# Editing a nanobody against an M48 family peptidase

The target is an M48 family peptidase from unclassified Chloroflexota, possibly a single domain of it.

Target sequence: MPVKVDQIVRSKRKTLALIVKPDGSLVVRAPLRVSEKSIREFIEHHAEWIKKKQAEALVALPPAPKQYVSGELFMYLGNAYPLEIVKGQKKPLLLEENFKLAESVRDHARLAFERWYRVQARQVLTERVNLYSSQYSFQYKRIGITSARTRWGSCSADGSLNFSWRLILTPIEAVDYVILHELVHTVFHNHSRKFWNKVETIMPDYKERRKWLRKNGQQLML

Starting nanobody, numbered sequentially rather than by an antibody scheme: EVQLVESGGGLVQAGGSLGLSCSASGLTVFSHEMGWYRQAPGKQREFVARINYSGITKYADTVKGRFTISRDNAKNTVYLQMNSLKPEDTAVYYCSSTFFGRPDYWGQGTLVTVSS

Folding the sequences together gives this model.
């Protein structure tokens, strides 16, 4: 199955149901006579909901080192994806319905994930910076991707923007907040009233986005 | 204050076309997942289409190939182009926004009637 199912529980029911447990495991409750094909179609139809709910469960747990085993959950843009180890795959790591790690690279899985995340961060964060810059008339010098663990982003005096690759693990709403925060620093160099007024004018809901990062950001690691 | 205001509903014959608009204020359409839902008389509200922050679209099976969701970031507006309309497309159409994976704001709706 493209999506990992941890348990199927059949009982006297009229409808299918999906449950994501606190540990992130996926349980399907099914009517007695519903086919496995129907269950598979139901899961695939709700794949986006599953990824989001598993991500919520994952960030609620204490941080733990990744083991890089089949079925283990990894974050991307606020969604959780199970790992699949694939024999004969040419690319070291790719993301389709699951993260797919080449068996030949298994002993260097952490490096494969970090390299992949840095590529995604470069691509996605650049696109988002340019959207905000174009729409709200910001100017910046360049974009860098860092390994910083103590901050999500920064802006230098010359207008160079830097972002931790860890930012790509967070929901796009949180990504956009960090991007706007650093873009506003190209105009206001401290966290003055004028700084926050500019942020709020463009992004009235910025406080909820910031709160998400404060609550959940430390759980996001390889 | 966030407002989503739909327009463009009306009466159209089967096989015809109609374009809906959703003007947003108080939020930026490219910074949210925007969507269209519909509710026919006596039925539950159902998903029609959505466009995420990257411009990636998804459609209900019943409308694929006939409906197109799009957005204009400069106008802060989301559109639903509806072609090859059928009587079963008759419904009130709602614009929506999703924030951190949950529906957050709804428009008041616009009525689309498709006559046979």
């Amino acid at each position: 199955m493209p999506v990992k199912v941890d348990q199927i529980v059949r009982s006297k029911r009229k409808t299918l149901a999906l449950i994501v447990k606190p540990d992130g495991s996926l349980v399907v409750r099914a009517p007695l006579r519903v086919s496995e094909k129907s269950i598979r179609e139901f899961i695939e139809h709700h794949a986006e909901w599953i990824k989001k709910k598993q991500a919520e469960a994952l960030v609620a747990l204490p941080p733990a080192p990744k083991q890089y085993v089949s079925g283990e959950l990894f974050m991307y843009l606020g969604n959780a994806y199970p790992l699949e180890i694939v024999k004969g795959q040419k690319k070291p790591l790719l993301l389709e319905e699951n993260f797919k790690l080449a068996e030949s690279v298994r002993d260097h899985a952490r490096l494969a994930f970090e390299r992949w995340y840095r590529v995604q961060a470069r691509q996605v964060l650049t696109e988002r910076v340019n959207l905000y810059s174009s729409q709200y008339s910001f100017q910046y010098k360049r974009i860098g991707i860092t390994s910083a663990r103590t901050r999500w982003g920064s802006c230098s005096a010359d207008g160079s923007l830097n972002f931790s690759w860890r930012l790509i693990l967070t929901p796009i709403e949180a990504v956009d907040y960090v991007i706007l925060h650093e873009l506003v620093h190209t105009v206001f160099h401290n966290h003055s009233r004028k700084f926050w007024n500019k942020v709020e004018t463009i992004m009235p809901d910025y406080k909820e986005r910031r709160k998400w990062l404060r609550k959940n950001g430390q759980q996001l690691m390889l | 204050e966030v407002q989503l205001v739909e327009s463009g509903g009306g009466l159209v014959q089967a096989g015809g076309s109609l374009g809906l608009s959703c003007s947003a204020s108080g939020l930026t359409v490219f910074s949210h997942e925007m969507g269209w839902y519909r509710q026919a008389p006596g039925k539950q509200r159902e998903f029609v289409a959505r466009i995420n922050y990257s411009g990636i679209t998804k459609y209900a099976d019943t409308v694929k190939g006939r409906f197109t969701i799009s957005r204009d970031n400069a106008k802060n507006t989301v559109y639903l182009q509806m072609n090859s309309l059928k009587p079963e497309d008759t419904a009130v159409y709602y614009c929506s926004s999703t924030f951190f994976g949950r529906p957050d704001y709804w428009g008041q709706g616009t009525l689309v009637t498709v006559s046979s």

Every structure and outcome here is a computed prediction, and none has been measured experimentally.

## Candidate 1: P103I

The binder's Pro103, in CDR3, makes no lasting contact with the target. What does isoleucine do here?

Prediction: The edit is harmless, and the parent stays. Ile103 also stays off the target. Elsewhere, binder Ser31 loses its hydrogen bond to target Arg209, and binder Glu33 and Arg50 disengage from target Glu48, with no net effect.

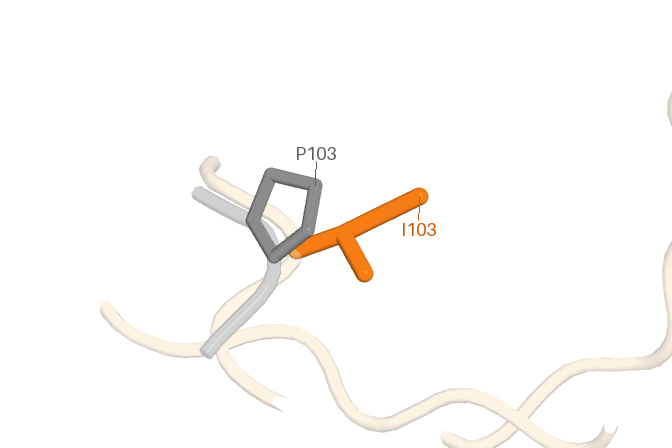
P103I, with no target residue near enough to draw; close-ups show old side chains in gray, new ones in orange and target residues in blue. Each close-up shows one of several predicted models, with close polar atoms joined by dashes; the discussion ignores those that don't recur across predictions.

## Candidate 2: H32R + S54R

In CDR1, His32 hydrogen-bonds to target Asp205, while Ser54 in CDR2 grazes target Arg128. How does a pair of arginines fare?

Prediction: This candidate ranks higher and becomes the parent. Arg32 forms a salt bridge with Asp205, despite lying near the target's positive Arg209, and Arg54 forms one with target Glu127. Charge pairing probably helps, though this comparison cannot divide the credit.

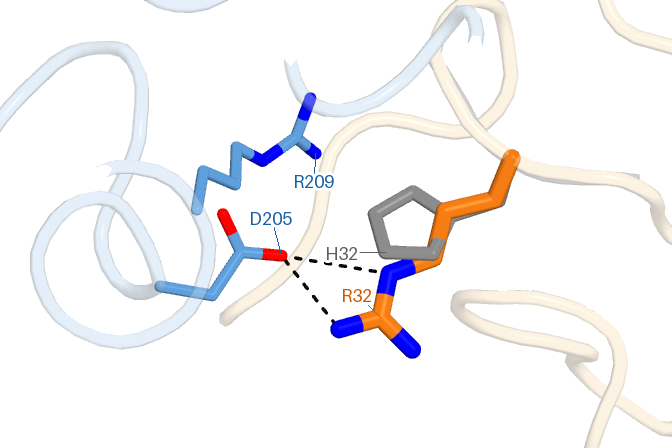
H32R with target Asp205 and Arg209.

## Candidate 3: R32Y

The binder's Arg32 now pairs with target Asp205, close to target Arg209. What happens with an uncharged tyrosine?

Prediction: It ranks lower, so Arg32 stays. Tyr32 hydrogen-bonds to both target residues, but the salt bridge is gone. That bridge seems worth more than relief from the neighboring positive charge.

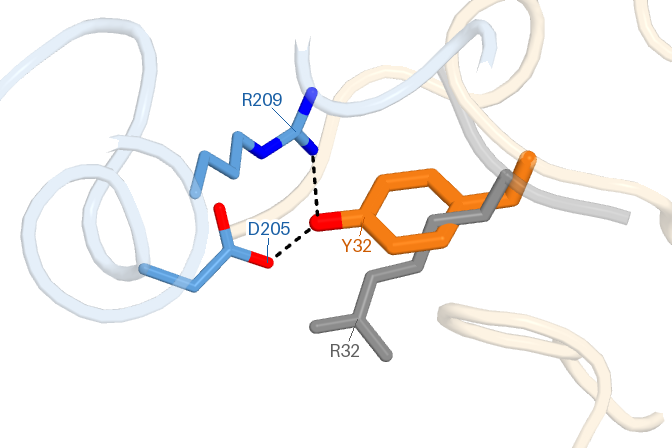
R32Y with target Asp205 and Arg209.

## Candidate 4: K58H + F99H

Lys58 in CDR2 brushes target Glu48, and Phe99 in CDR3 rests against target Glu173, Asp205, Glu208 and Arg209. What if both become histidine?

Prediction: The pair is very harmful and is dropped. His58 makes no stable contact, and binder Arg50 loses its salt bridge to Glu48. His99 hydrogen-bonds to Glu208 but packs only against that residue and Glu173. Phenylalanine may cover these long charged side chains better, although either edit could be responsible.

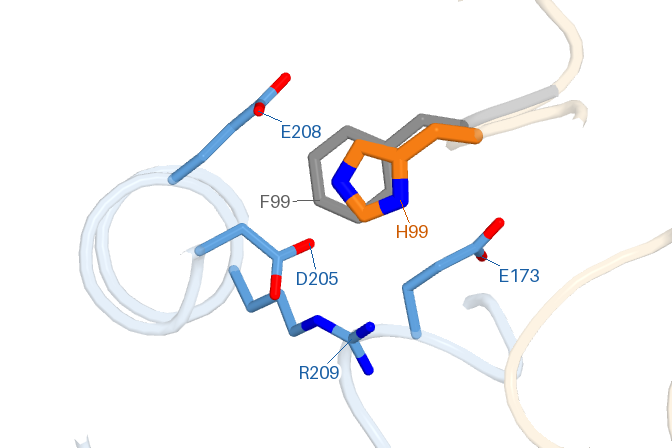
F99H with target Glu173, Asp205, Glu208 and Arg209.

## Candidate 5: P103T

The binder's Pro103 still has no regular partner on the target. Does a small polar residue change anything?

Prediction: The ranking holds level, and the parent is kept. Thr103 finds no partner either. Binder Ser31 gains hydrogen bonds to target Tyr132 and Asp176, without evident benefit.

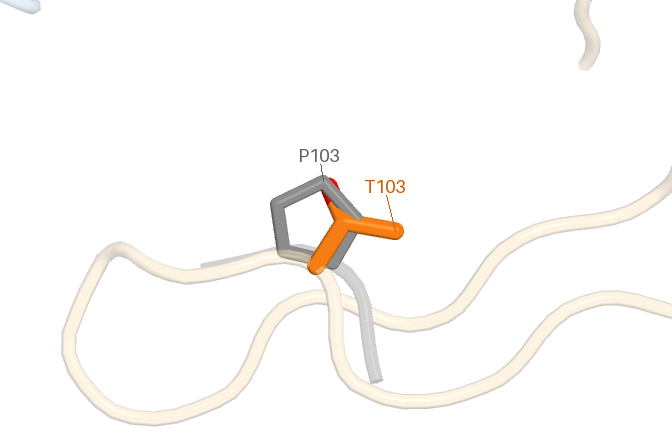
P103T, with no target residue close enough to show.

## Candidate 6: R32D + R54N

The binder's Arg32 and Arg54 form salt bridges with target Asp205 and Glu127, respectively. What follows when they become aspartate and asparagine?

Prediction: The candidate ranks far lower and is discarded. It has no reliable modelled pose, so its contacts cannot be read. Removing both positive charges and putting an acid near Asp205 is a plausible cause.

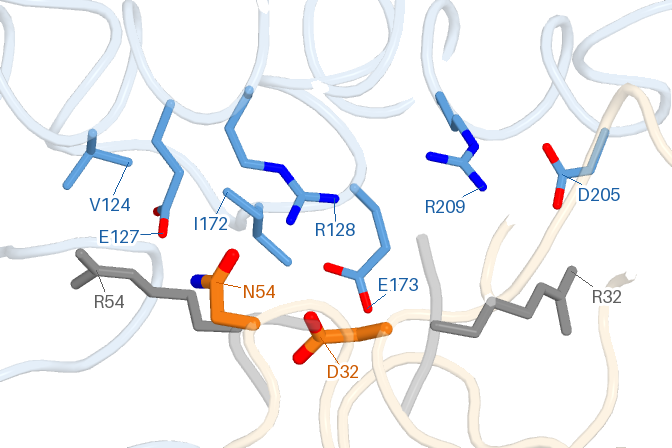
R32D + R54N laid onto the parent's pose, with target residues including Glu127, Arg128, Asp205 and Arg209.

## Candidate 7: S31T + F100L

Ser31 in CDR1 hydrogen-bonds to target Arg209. Phe100 in CDR3 lies against target Pro171, Glu173, Arg209 and Trp212, with a backbone hydrogen bond to Glu173. How do threonine and leucine compare?

Prediction: Together they are harmful, and the parent stands. Thr31 still bonds to Arg209 and adds packing against target Tyr132 and Met203, but Leu100 no longer packs against Arg209. Binder Phe30 loses its backbone bond to target Arg128, and binder Phe99 leaves target Asp205. Losing the ring may loosen the fit, though neither edit is tested alone.

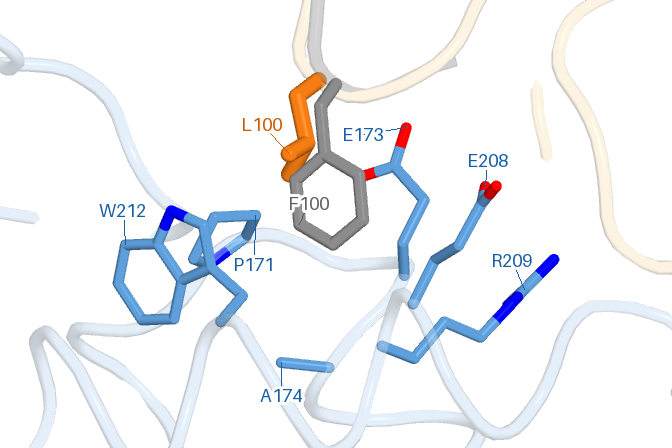
F100L with target residues including Pro171, Glu173, Arg209 and Trp212.

## Candidate 8: R32Y + R54D

Binder Arg32 pairs with target Asp205, and binder Arg54 with target Glu127. What about tyrosine at the first and an acid at the second?

Prediction: This combination ranks lower and is set aside. Tyr32 again hydrogen-bonds to target Asp205 and Arg209, while Asp54 has no persistent contact. Since R32Y alone is also harmful, position 32 could explain the drop.

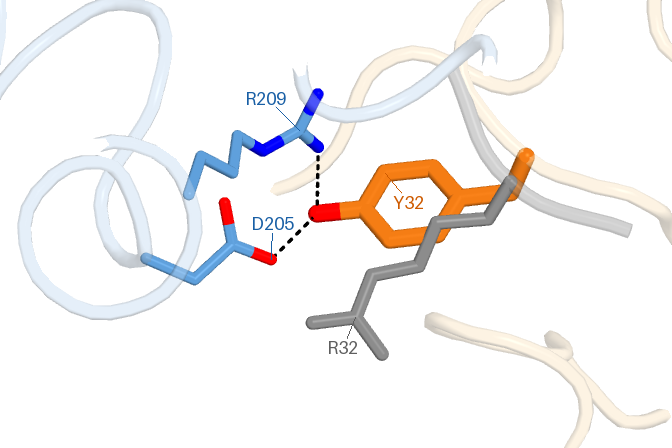
R32Y with target Asp205 and Arg209.

## Candidate 9: R102K

Arg102 in CDR3 forms a salt bridge with target Glu56 and sits near the like-charged target Lys53. Can lysine stand in?

Prediction: The swap is harmless, and the parent remains. Lys102 only skims Glu56. Losing an attraction and a repulsion together may even out.

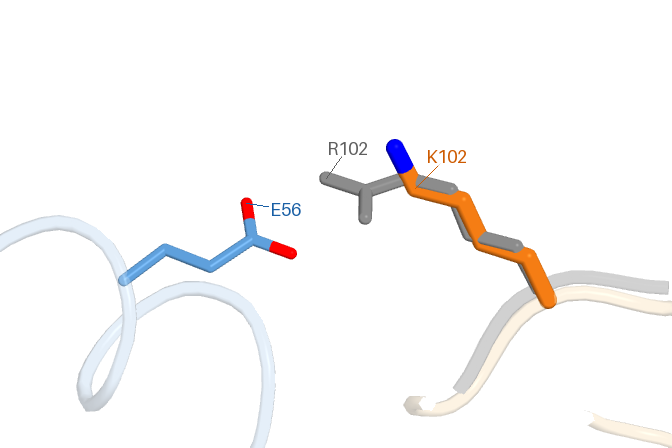
R102K with target Glu56.

## Candidate 10: G101N

Gly101 in CDR3 makes only glancing contact with target Lys52 and Glu173. What does an asparagine side chain bring?

Prediction: The candidate ranks about the same and is not adopted. Asn101 packs against Lys52 and hydrogen-bonds to it. A bond to a flexible lysine may gain little over bonding to water.

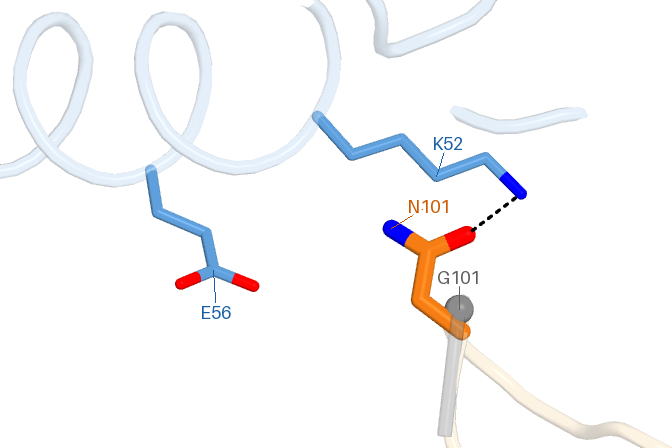
G101N with target Lys52 and Glu56.

## Candidate 11: F30M

Phe30 in CDR1 sits on a target helix, against Leu131, Tyr132 and Gln135, and makes a backbone hydrogen bond to Arg128. How does methionine do?

Prediction: It proves harmless, though Phe30 stays. Met30 keeps those contacts and also reaches target Tyr136. This patch appears to accept hydrophobic bulk with or without a ring.

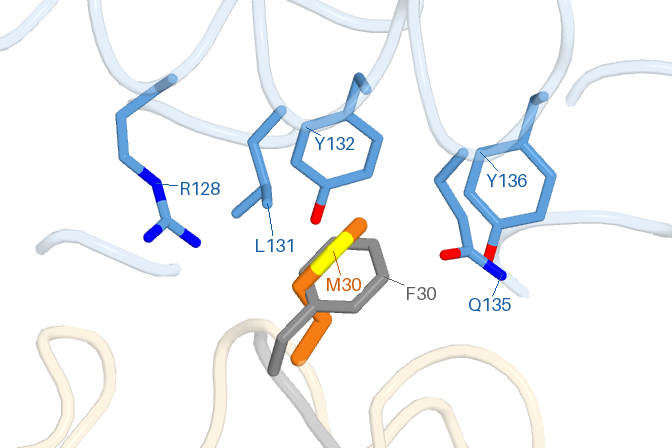
F30M with target Arg128, Leu131, Tyr132, Gln135 and Tyr136.

## Candidate 12: R32N

The binder's Arg32 reaches target Asp205 beside target Arg209. What does a short, neutral amide do there?

Prediction: The ranking falls far lower, and Arg32 is retained. Asn32 hardly reaches either residue. Tyrosine, which keeps hydrogen bonds, costs less, suggesting that reach matters as well as charge.

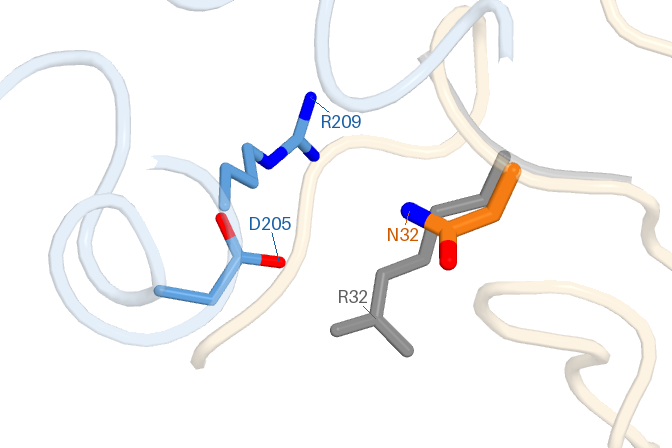
R32N with target Asp205 and Arg209.

## Candidate 13: G26Y

Gly26 in CDR1 just brushes Pro204 in a target loop. What difference does a large aromatic residue make?

Prediction: Essentially none, so the parent is unchanged. Tyr26 also only brushes Pro204, so its ring probably buries little surface.

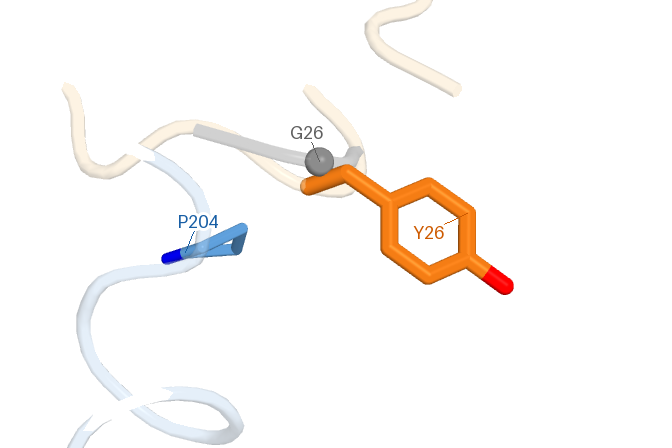
G26Y with target Pro204.

## Candidate 14: V29I

Val29 in CDR1 has no consistent contact with the target. What comes of making it one carbon larger?

Prediction: The edit is helpful and is carried forward. Ile29 does not engage the target either. Binder Ser31 gains packing against target Glu173 and a hydrogen bond to target Asp176, while binder Tyr53 loses its contacts with target Arg128. The Asp176 bond also appears in lower-ranked candidates, so contacts do not clearly explain the gain. Isoleucine may support the loop from within.

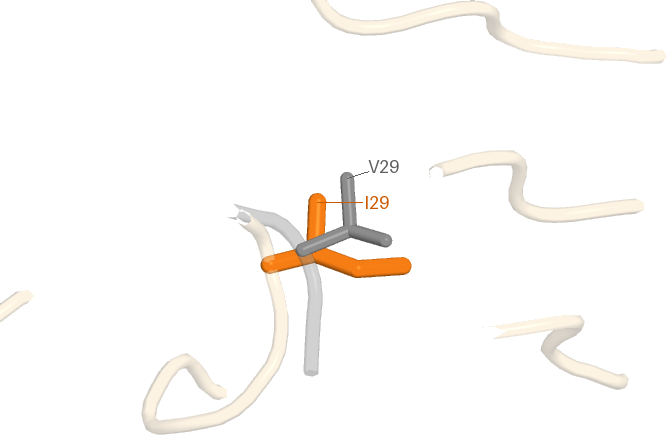
V29I, with no target residue within drawing distance.

## Candidate 15: F99L + F100Y

Binder Phe99 packs against target Glu173, Asp205, Glu208 and Arg209, and binder Phe100 against target Pro171, Glu173, Arg209 and Trp212. How do leucine and tyrosine serve in their places?

Prediction: The pair ranks lower and is not kept. Leu99 loses Arg209, whereas Tyr100 preserves the old contacts and adds Glu208. Thinner packing at 99 is a reasonable suspect, but the new hydroxyl at 100 could also carry a cost.

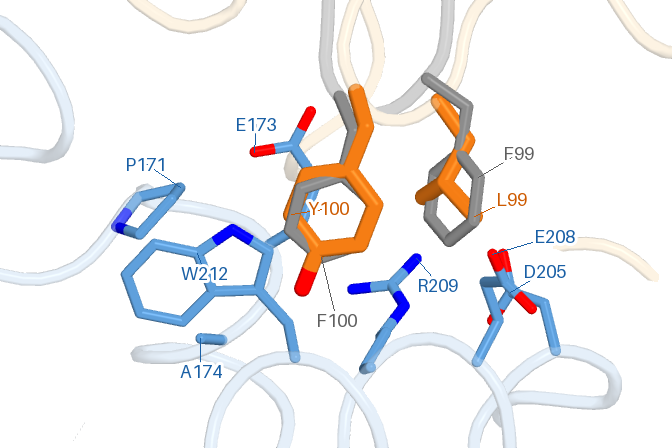
F99L + F100Y with target residues including Pro171, Glu173, Glu208, Arg209 and Trp212.

## Candidate 16: P103T

Binder Pro103 remains clear of the target in a parent that now carries Ile29. How does threonine behave in this setting?

Prediction: Once more it is harmless, and the parent stays. Thr103 forms no lasting contact, consistent with a tolerant position outside the interface.

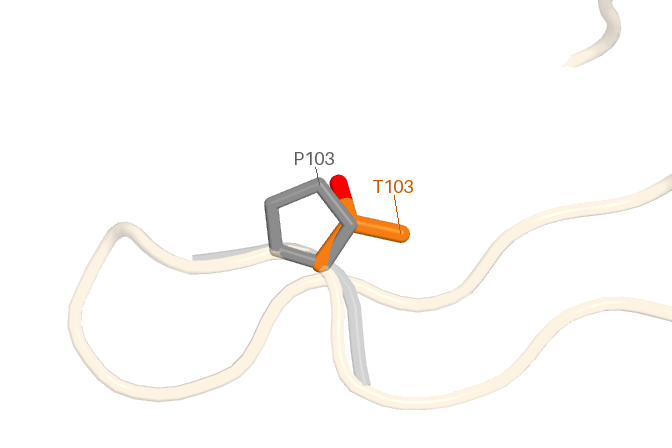
P103T, with no target residue near enough to appear.

## Candidate 17: G26P + Y53W

Binder Gly26 lightly touches target Pro204, and Tyr53 in CDR2 leans on target Ile172. What do proline and tryptophan do together?

Prediction: They rank higher, giving a new parent. Pro26 has no firm target contact, while Trp53 spreads across target Leu77, Arg128 and Ile172. The larger ring may fill this partly hydrophobic patch better, and proline may stiffen CDR1, but their effects are not separated.

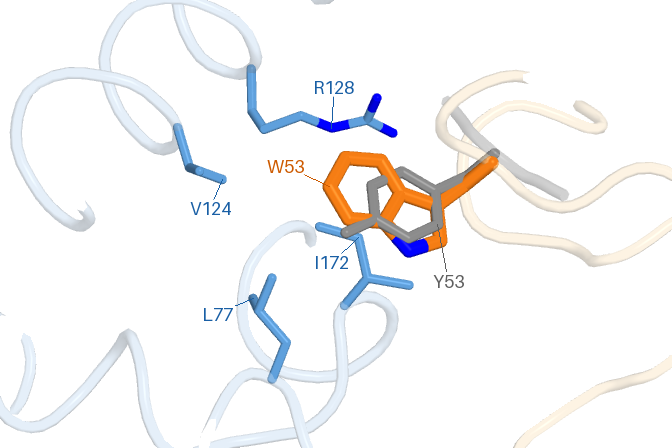
Y53W with target Leu77, Val124, Arg128 and Ile172.

## Candidate 18: F100V

Binder Phe100 contacts target Pro171, Glu173, Arg209 and Trp212. What happens with the smaller, branched valine?

Prediction: The edit is harmful, so Phe100 remains. Val100 keeps the backbone hydrogen bond to Glu173 but packs only against Pro171, and binder Phe99 loses target Asp205. Valine is apparently too short to fill the site.

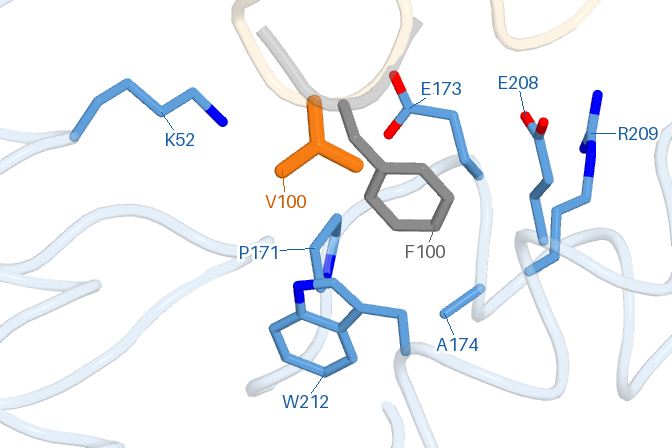
F100V with target residues including Pro171, Glu173, Arg209 and Trp212.

## The resulting design

Candidate 17 is the best overall, carrying G26P + V29I + H32R + Y53W + S54R. It ranks far higher than the starting nanobody, and its interface is predicted with confidence.

Final sequence: EVQLVESGGGLVQAGGSLGLSCSASPLTIFSREMGWYRQAPGKQREFVARINWRGITKYADTVKGRFTISRDNAKNTVYLQMNSLKPEDTAVYYCSSTFFGRPDYWGQGTLVTVSS

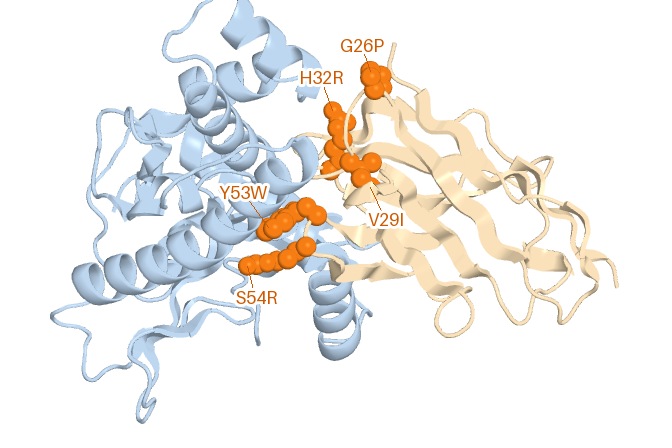
The whole final complex, with the target pale blue, the binder pale orange and side chains that differ from the start as orange spheres.

## What this target wants from a binder

The predictions favor a long, positive side chain at binder position 32, where arginine pairs with target Asp205. They also favor phenylalanines at 99 and 100, covering the target surface from Pro171 and Glu173 to Arg209 and Trp212. The evidence is firmer at 100, since 99 changes only alongside other edits.

Binder position 30 suits a sizeable hydrophobic residue, phenylalanine or methionine, against target Leu131 and Tyr132. Binder Ser31 supplies hydrogen bonds to target Asp176 and Arg209, and isoleucine is preferred to valine at 29, probably indirectly. Tryptophan at 53 covers target Leu77, Arg128 and Ile172, though it shares credit with binder Pro26. The value of binder Arg54 is uncertain, as its salt bridge is not among the final contacts.

Binder positions 101 to 103 tolerate the edits tried but gain nothing from them. The changes to avoid, by these predictions, are removing the charge at 32, especially with a short side chain, and shrinking the rings at 99 and 100.